Interviewer: The target is a polyhydroxyalkanoic acid system family protein from Hyphomicrobiales.

Target sequence: MTDANPALIVLIPHNLGKAEANRRIRSGLERVKDSFAGKLSVIDEAWTEDRLEFRVAILGQAASGAIDIAEDNVRLAVQLPRLLMMLASKARALVERQGRIMLEKK

Starting binder: SPSSERDFVRNLAREMIRIFEEVEDEARERLARSPRSSRESERERRELRRLLRLLERLKRFLRQFL

Co-folded model of the target and the binder:
């Protein structure tokens, strides 16, 4: 029941409001899925209003998590497979940077 | 625009490759320090080698976007 594997947590503030942030997140995820379709598999994807739950795989390595979209922030939580835990801190920084760019007010 | 989207993917791929190379360096350092004298260290060594192989496959894939 309780999982000992740490989750990657990223919190990205924004000033867009939920509707626009949701629109941008959905668009960005579609771009990532389309670009990396050759090696990235989406096992599960479920939207409930402003929350996405997902499970994806790349080259046999699975990751799962959730994205919560709020009025002034987006929160991503990802469970990485044990093999990829050495990537965690650097992956967090990358996701934070890319998320901030995606959610910049024009 | 298609040009902006291509730049986004290319930049993302480049950054991911840089991260993978940093982690590969760390993994290789751990392998160099790891003794071969215990079951625990042999398991760690196997895990590190699996990681290195996976990262190389991922980098090969990502290079297609550069």
């Amino acid at each position: 029941m309780t999982d000992a594997n740490p989750a990657l947590i990223v919190l990205i503030p924004h000033n867009l409001g939920k509707a626009e942030a949701n629109r941008r997140i959905r668009s960005g995820l579609e771009r990532v899925k389309d670009s990396f379709a050759g090696k990235l598999s989406v096992i599960d994807e479920a939207w409930t209003e402003d929350r996405l739950e997902f499970r994806v795989a790349i080259l046999g390595q699975a990751a799962s998590g959730a994205i919560d979209i709020a009025e002034d922030n987006v929160r991503l939580a990802v469970q990485l497979p044990r093999l990829l835990m050495m990537l965690a801190s650097k992956a967090r920084a990358l996701v934070e940077r890319q998320g901030r760019i995606m959610l910049e007010k024009k | 625009s298609p040009s902006s989207e291509r730049d986004f993917v290319r930049n993302l791929a480049r950054e991911m490759i840089r991260i993978f190379e940093e982690v590969e360096d760390e993994a290789r350092e751990r392998l160099a320090r790891s003794p071969r004298s215990s079951r625990e260290s042999e398991r760690e060594r196997r895990e590190l080698r699996r990681l290195l192989r996976l990262l190389e496959r991922l980098k090969r894939f990502l290079r297609q976007f550069l």

How does this minibinder sit?

Designer: Its two helices lie against a largely hydrophobic surface. The first runs past the target's Ser35, Leu94, Lys90 and Met86, and the second covers the target's Leu83, Leu59 and Phe36. Both reach the target's Leu87. All structures and binding effects here come from computation, with nothing measured.

Interviewer: The first mutant changes the binder's Val23 to Ala, Leu51 to Glu and Leu55 to Pro. Between them, these residues cover the target's Leu83, Met86, Leu87 and Lys90. What happens?

Designer: Predicted affinity decreases sharply, and no reliable binding arrangement emerges. Each edit is suspect: alanine removes bulk, glutamate brings charge to a greasy patch, and proline disrupts helices.

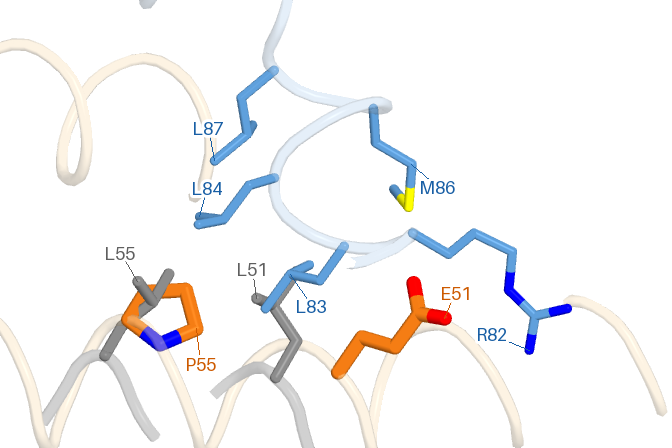
Leu51 to Glu and Leu55 to Pro near the target's Leu83, Met86 and Leu87, with old side chains gray, new ones orange and target residues blue. These views use one predicted model apiece and draw its polar contacts as dashes; only those that persist from model to model count as bonds in the text.

Interviewer: What about Ile19 to Phe with Arg30 to Trp? Ile19 meets the target's Lys90 and Leu94, and Arg30 its Met86.

Designer: This ranks far lower, with the binder's placement left uncertain. The rings may be too bulky, but there are no dependable contacts to check.

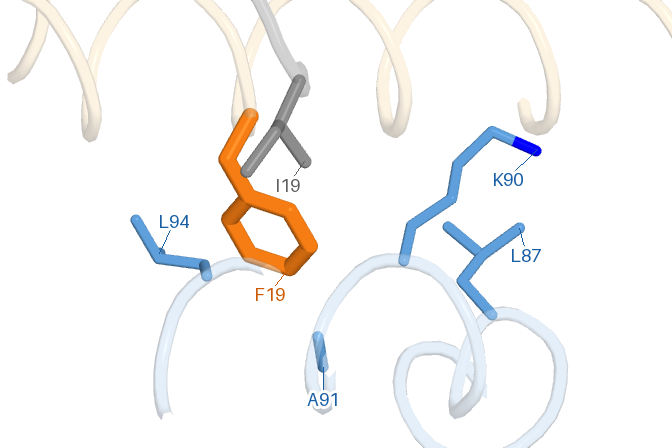
Ile19 to Phe beside the target's Leu87, Lys90, Ala91 and Leu94.

Interviewer: Suppose we change Ile19 to Gln, and Phe61 to Asp where it rests on the target's Phe36 and Lys39.

Designer: That is predicted to be very harmful. Asp61 forms a salt bridge with Lys39 but leaves Phe36, as does the binder's Leu62, while Gln19 loses Leu94. The new charge pair probably cannot repay the lost hydrophobic packing.

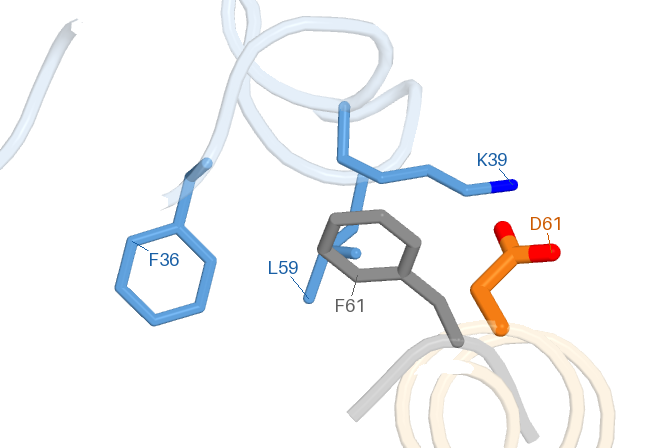
Phe61 to Asp near the target's Phe36, Lys39 and Leu59.

Interviewer: And Glu15 to Gln, Arg30 to Ile and Phe65 to Ile? Glu15 touches the target's Leu94 and pairs with its Arg97, while Phe65 covers its Ser35 and Phe36.

Designer: The mutant ranks lower. The Arg97 salt bridge becomes a hydrogen bond, Ile30 hardly reaches Met86, and Ile65 keeps only Phe36. Any of these losses could contribute.

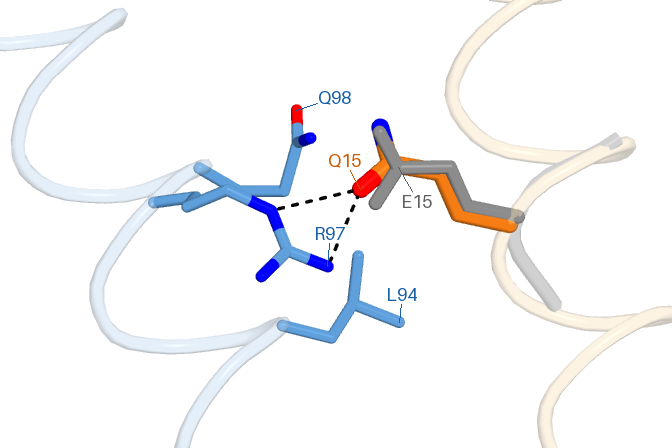
Glu15 to Gln beside the target's Leu94, Arg97 and Gln98.

Interviewer: On the second helix, take Glu47 to Gln, Leu48 to Glu and Leu55 to Ile. Glu47 grazes the target's Leu83, and the leucines contact its Met86 and Leu87, respectively.

Designer: Expect this to hurt badly. Gln47 changes little, but Glu48 nearly loses Met86 and Ile55 has no stable partner. Shape may matter alongside greasiness, since isoleucine branches closer to the backbone than leucine.

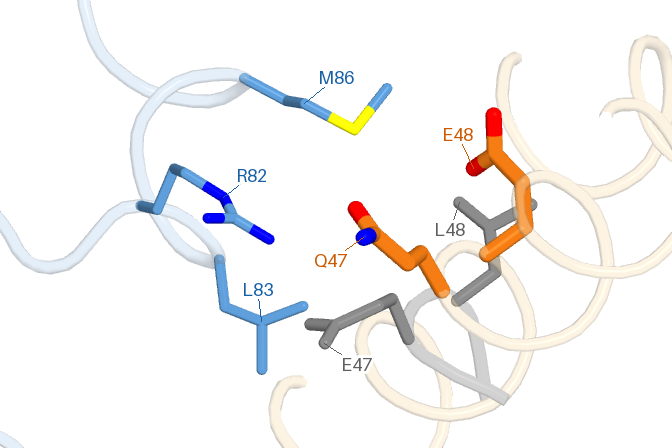
Glu47 to Gln and Leu48 to Glu near the target's Arg82, Leu83 and Met86.

Interviewer: How about Leu12 to Met and Ala27 to Arg? Leu12 sits against the target's Phe36 and Leu94, while Ala27 just brushes its Met86.

Designer: Predicted affinity decreases. Met12 trades Phe36 for Gln98. Arg27 reaches Met86, but the binder's Arg30 loses that contact and its Leu55 loses Leu87, so the added bulk may displace existing packing.

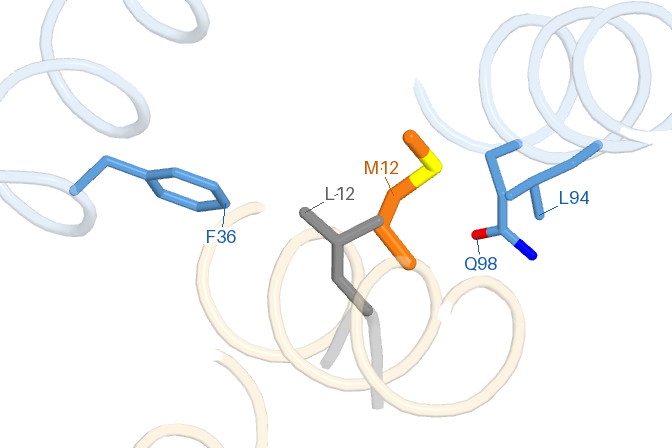
Leu12 to Met among the target's Phe36, Leu94 and Gln98.

Interviewer: What if we change Phe61 to Ile and Phe65 to Lys, replacing both rings that lie on the target's Phe36?

Designer: Predicted affinity increases, and this becomes the current lead, carrying both edits forward. Ile61 keeps Phe36 and Lys39 and adds the target's Ile58 and Leu59. Lys65 stays against Phe36 and hydrogen bonds to the backbone of Ser35. A compact hydrophobe and a long chain with a polar tip seem to suit this spot, though their shares can't be separated.

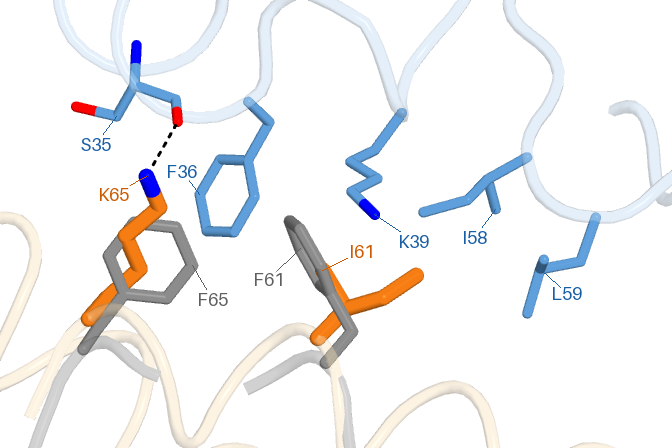
Phe61 to Ile and Phe65 to Lys with the target's Ser35, Phe36, Lys39, Ile58 and Leu59.

Interviewer: From there, consider Lys65 to Leu, Phe20 to Ile and Arg57 to Leu. Phe20 touches the target's Leu87, and Arg57 its Leu59.

Designer: This ranks below the current lead. Leu57 keeps Leu59, but Ile20 only skims Leu87, and Leu65 cannot make the hydrogen bond to Ser35. Extra greasiness apparently doesn't make up for those losses.

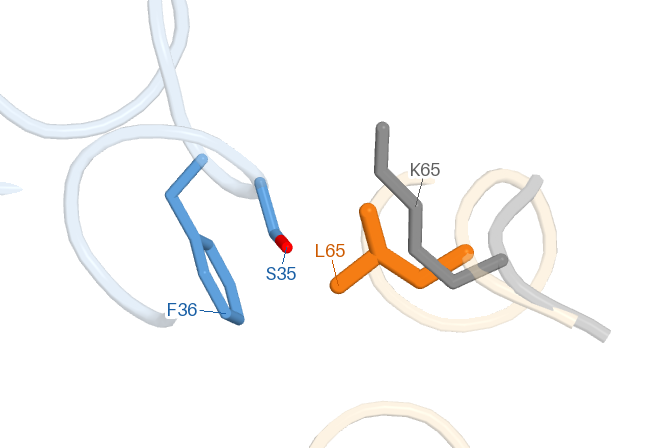
Lys65 to Leu beside the target's Ser35 and Phe36.

Interviewer: What do Glu15 to Asp and Glu21 to Ser do? Glu15 still pairs with the target's Arg97, while Glu21 has no lasting partner.

Designer: They are predicted to be harmless, without improving on the current lead. Asp15 keeps Leu94 and the salt bridge and adds a hydrogen bond to Gln98, while Ser21 stays out of contact. Either acid seems to serve at position 15.

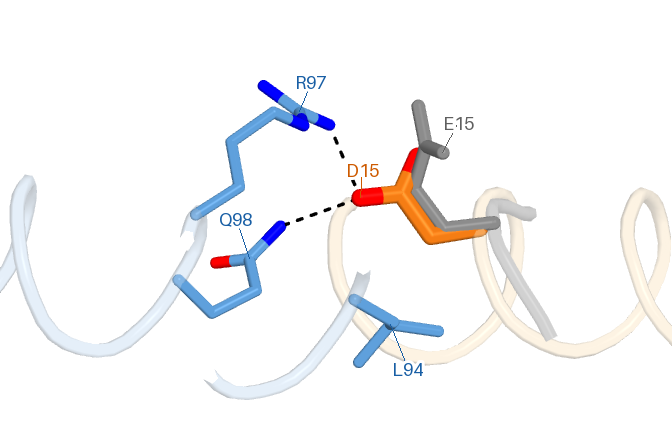
Glu15 to Asp near the target's Leu94, Arg97 and Gln98.

Interviewer: Take Arg50 to Ala, Leu54 to Val and Leu58 to Phe. Arg50 touches the target's Leu83, Leu54 spans its Leu59, Gln61, Leu83 and Leu84, and Leu58 meets its Ile58 and Leu59.

Designer: Predicted affinity holds about level, so the current lead stays. Ala50 hardly contacts Leu83, and Val54 keeps only that residue, but Phe58 extends to Gln61 and Leu84. The ring may fill the space valine vacates.

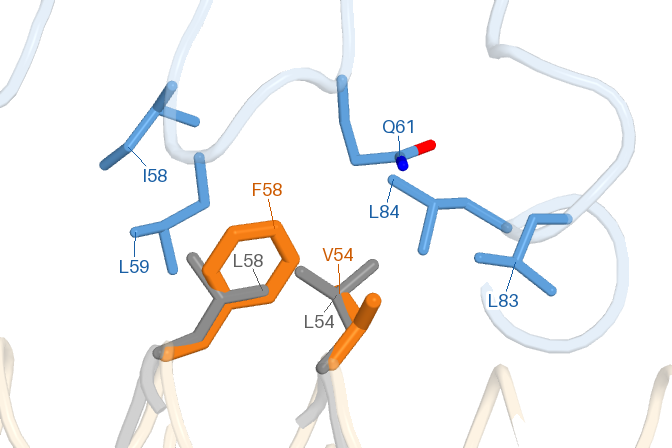
Leu54 to Val and Leu58 to Phe against the target's Ile58, Leu59, Gln61, Leu83 and Leu84.

Interviewer: And Glu5 to Asp, Val9 to Ile and Glu15 to Asp? Glu5 leans on the target's Arg31, Val9 on its Ser35 and Phe36, and Glu15 on its Leu94 and Arg97.

Designer: The ranking hardly moves, and none is kept. Asp5 forms a salt bridge with Arg31, Ile9 swaps Phe36 for Val32, and Asp15 again bonds to Gln98. Such polar contacts may gain little because they compete with water.

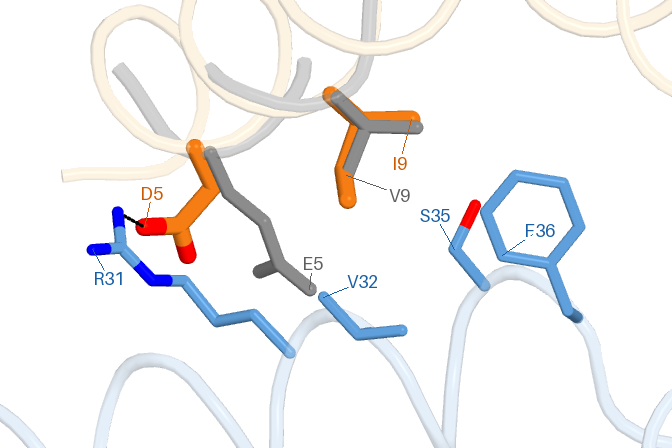
Val9 to Ile and Glu5 to Asp near the target's Arg31, Val32, Ser35 and Phe36.

Interviewer: What about Leu12 to Met, Leu51 to Ala and Leu62 to Phe? Leu12 now touches the target only lightly, Leu51 covers its Leu83 and Met86, and Leu62 its Phe36.

Designer: The combination is expected to hurt. Met12 and Phe62 both contact Phe36, but the binder's Val9 loses it. Ala51 gives up Met86 and most of Leu83, plausibly leaving a hydrophobic gap.

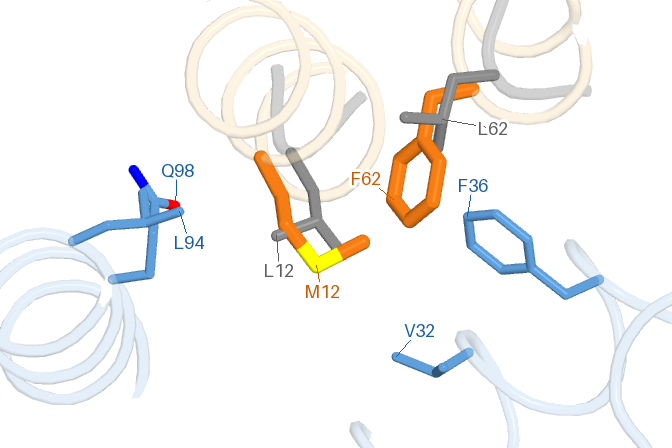
Leu12 to Met and Leu62 to Phe with the target's Val32, Phe36, Leu94 and Gln98.

Interviewer: Suppose we change Arg18 to Tyr, Phe20 to Met and Leu58 to Met. Arg18 lies near the target's like-charged Arg97, Phe20 on its Leu87, and Leu58 on its Ile58 and Leu59.

Designer: This ranks about even, leaving the current lead in place. Tyr18 removes the repulsion without finding a partner, Met20 loosens on Leu87, and Met58 moves to Leu84. The binder's Ile19 also picks up Ala91, so gains and losses may cancel.

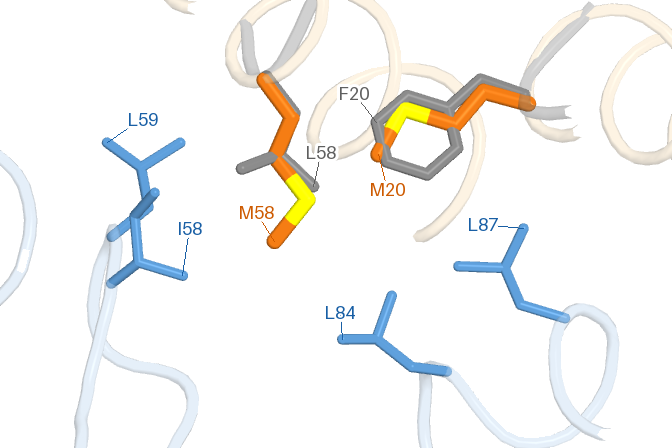
Leu58 to Met and Phe20 to Met near the target's Ile58, Leu59, Leu84 and Leu87.

Interviewer: How do Val9 to Leu and Met16 to Gln fare? Val9 sits on the target's Ser35 and Phe36, and Met16 grazes its Leu94.

Designer: They are predicted to be harmful. The binder shifts, with Leu9 now on Arg31, Gln16 hydrogen bonding to Ser35, and the binder's Glu15 leaving Leu94. Either leucine's shape or glutamine's polarity might unsettle the first helix.

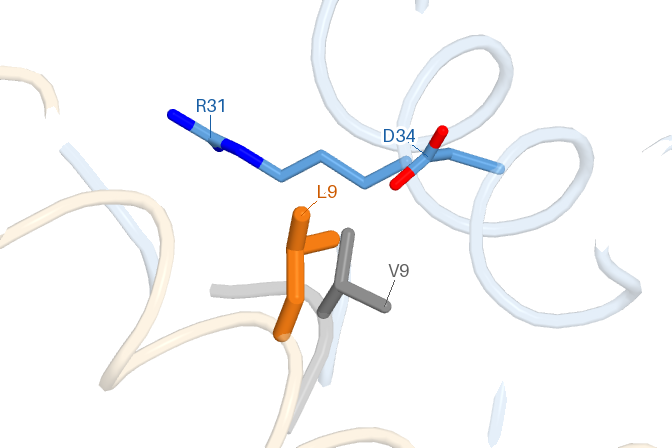
Val9 to Leu near the target's Arg31 and Asp34, with the old binder laid onto the new pose.

Interviewer: Consider Glu22 to Gly, Glu26 to Ile and Ala27 to Tyr. Glu22 rests on the target's Lys90, Glu26 forms a salt bridge with it, and Ala27 brushes its Met86.

Designer: Predicted affinity decreases. Gly22 and Ile26 both lose Lys90, and glycine may weaken the helix. Tyr27 lies against Met86 and bonds to its backbone, but the binder's Val23 and Arg30 lose Met86, echoing the displacement seen with Arg27.

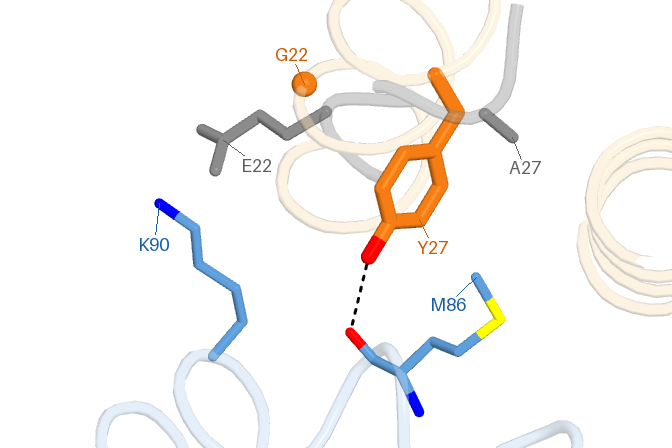
Ala27 to Tyr and Glu22 to Gly beside the target's Met86 and Lys90.

Interviewer: And Val9 to Leu, Val23 to Trp and Arg57 to Met? Val9 meets the target's Ser35 and Phe36, Val23 its Met86, Leu87 and Lys90, and Arg57 its Leu59.

Designer: That ranks far lower and yields no trustworthy complex. Tryptophan may overfill valine's niche, although Leu9 also appeared in the mutant that shifted, so the cause is uncertain.

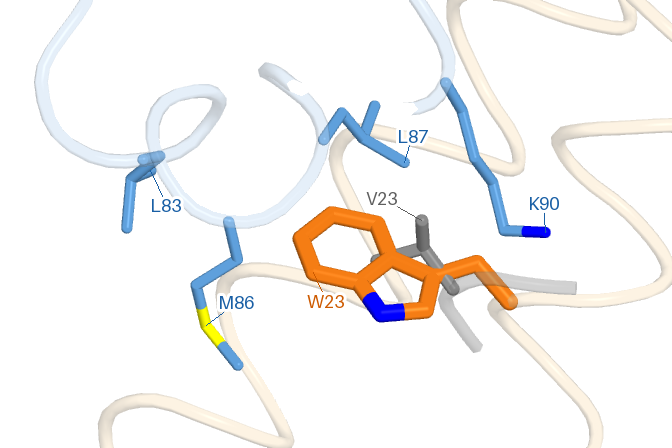
Val23 to Trp among the target's Leu83, Met86, Leu87 and Lys90.

Interviewer: What of Ile19 to Glu and Leu58 to Trp? Ile19 covers the target's Lys90 and Leu94, and Leu58 its Ile58 and Leu59.

Designer: The pair is expected to hurt. Glu19 gains a salt bridge to Arg97 but loses Leu94. Trp58 adds Gln61 and Leu84, while the binder's Leu54 loses Leu83 and Leu84. Lost hydrophobic cover at 19 or crowding at 58 could explain it.

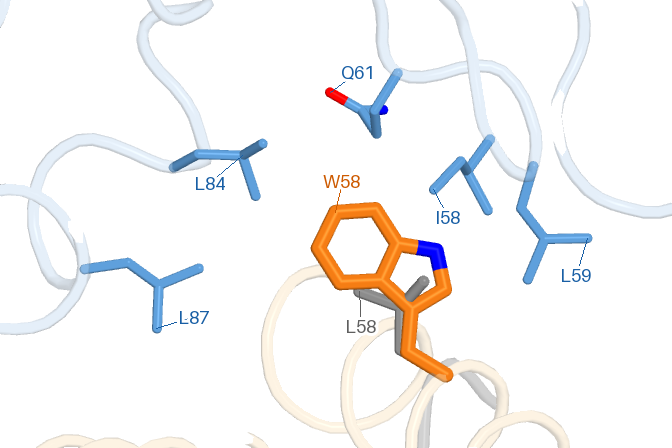
Leu58 to Trp near the target's Ile58, Leu59, Gln61, Leu84 and Leu87.

Interviewer: What about Glu15 to Asp, Glu47 to His and Leu58 to Tyr? Glu15 pairs with the target's Arg97, Glu47 skims its Leu83, and Leu58 meets its Ile58 and Leu59.

Designer: These are predicted to be helpful, and all three enter the current lead. Tyr58 keeps both partners, adds Leu84 and hydrogen bonds to the backbone of the target's Ile58. His47 settles against Leu83, and Asp15 bonds to Gln98. Since Asp15 appeared in two mutants with little net change, the other edits are likelier contributors, though neither is isolated.

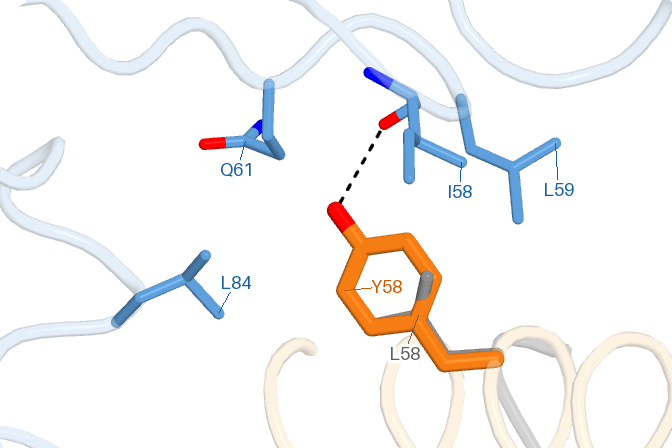
Leu58 to Tyr with the target's Ile58, Leu59, Gln61 and Leu84.

Interviewer: Which design is best overall?

Designer: That one, which ranks far above the start and has a confidently predicted interface. It carries Glu15 to Asp, Glu47 to His, Leu58 to Tyr, Phe61 to Ile and Phe65 to Lys.

Final binder: SPSSERDFVRNLARDMIRIFEEVEDEARERLARSPRSSRESERERRHLRRLLRLLERYKRILRQKL

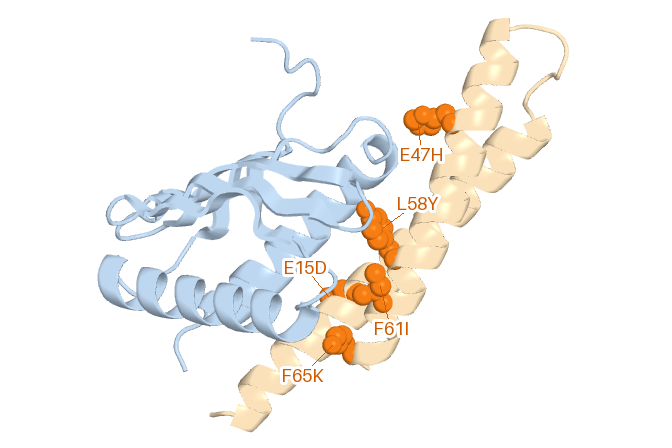
The final complex, with the target pale blue, the binder pale orange and side chains that differ from the start as orange spheres.

Interviewer: So what does this target want from a binder?

Designer: The predictions favor a closely fitted hydrophobic center. The binder's Ile19, Val23, Leu51 and Leu55 cover the target's Leu83, Met86, Leu87 and Leu94, while its Val9, Ile61 and Leu62 serve the patch around the target's Ser35 and Phe36. They also favor binder side chains that both pack and reach target backbone, like Tyr58 and Lys65, with acids at 15, 22 and 26 facing the target's Arg97 and Lys90, and histidine at 47 beside its Leu83.

Because edits came in groups, the warnings are inferences. On the binder, avoid trading hydrophobic packing for charge at 19, 48, 51 or 61, shrinking Leu51, adding bulk at 19, 23 or 27, or putting proline in a helix. A new contact is expected to help most when its neighbors keep theirs.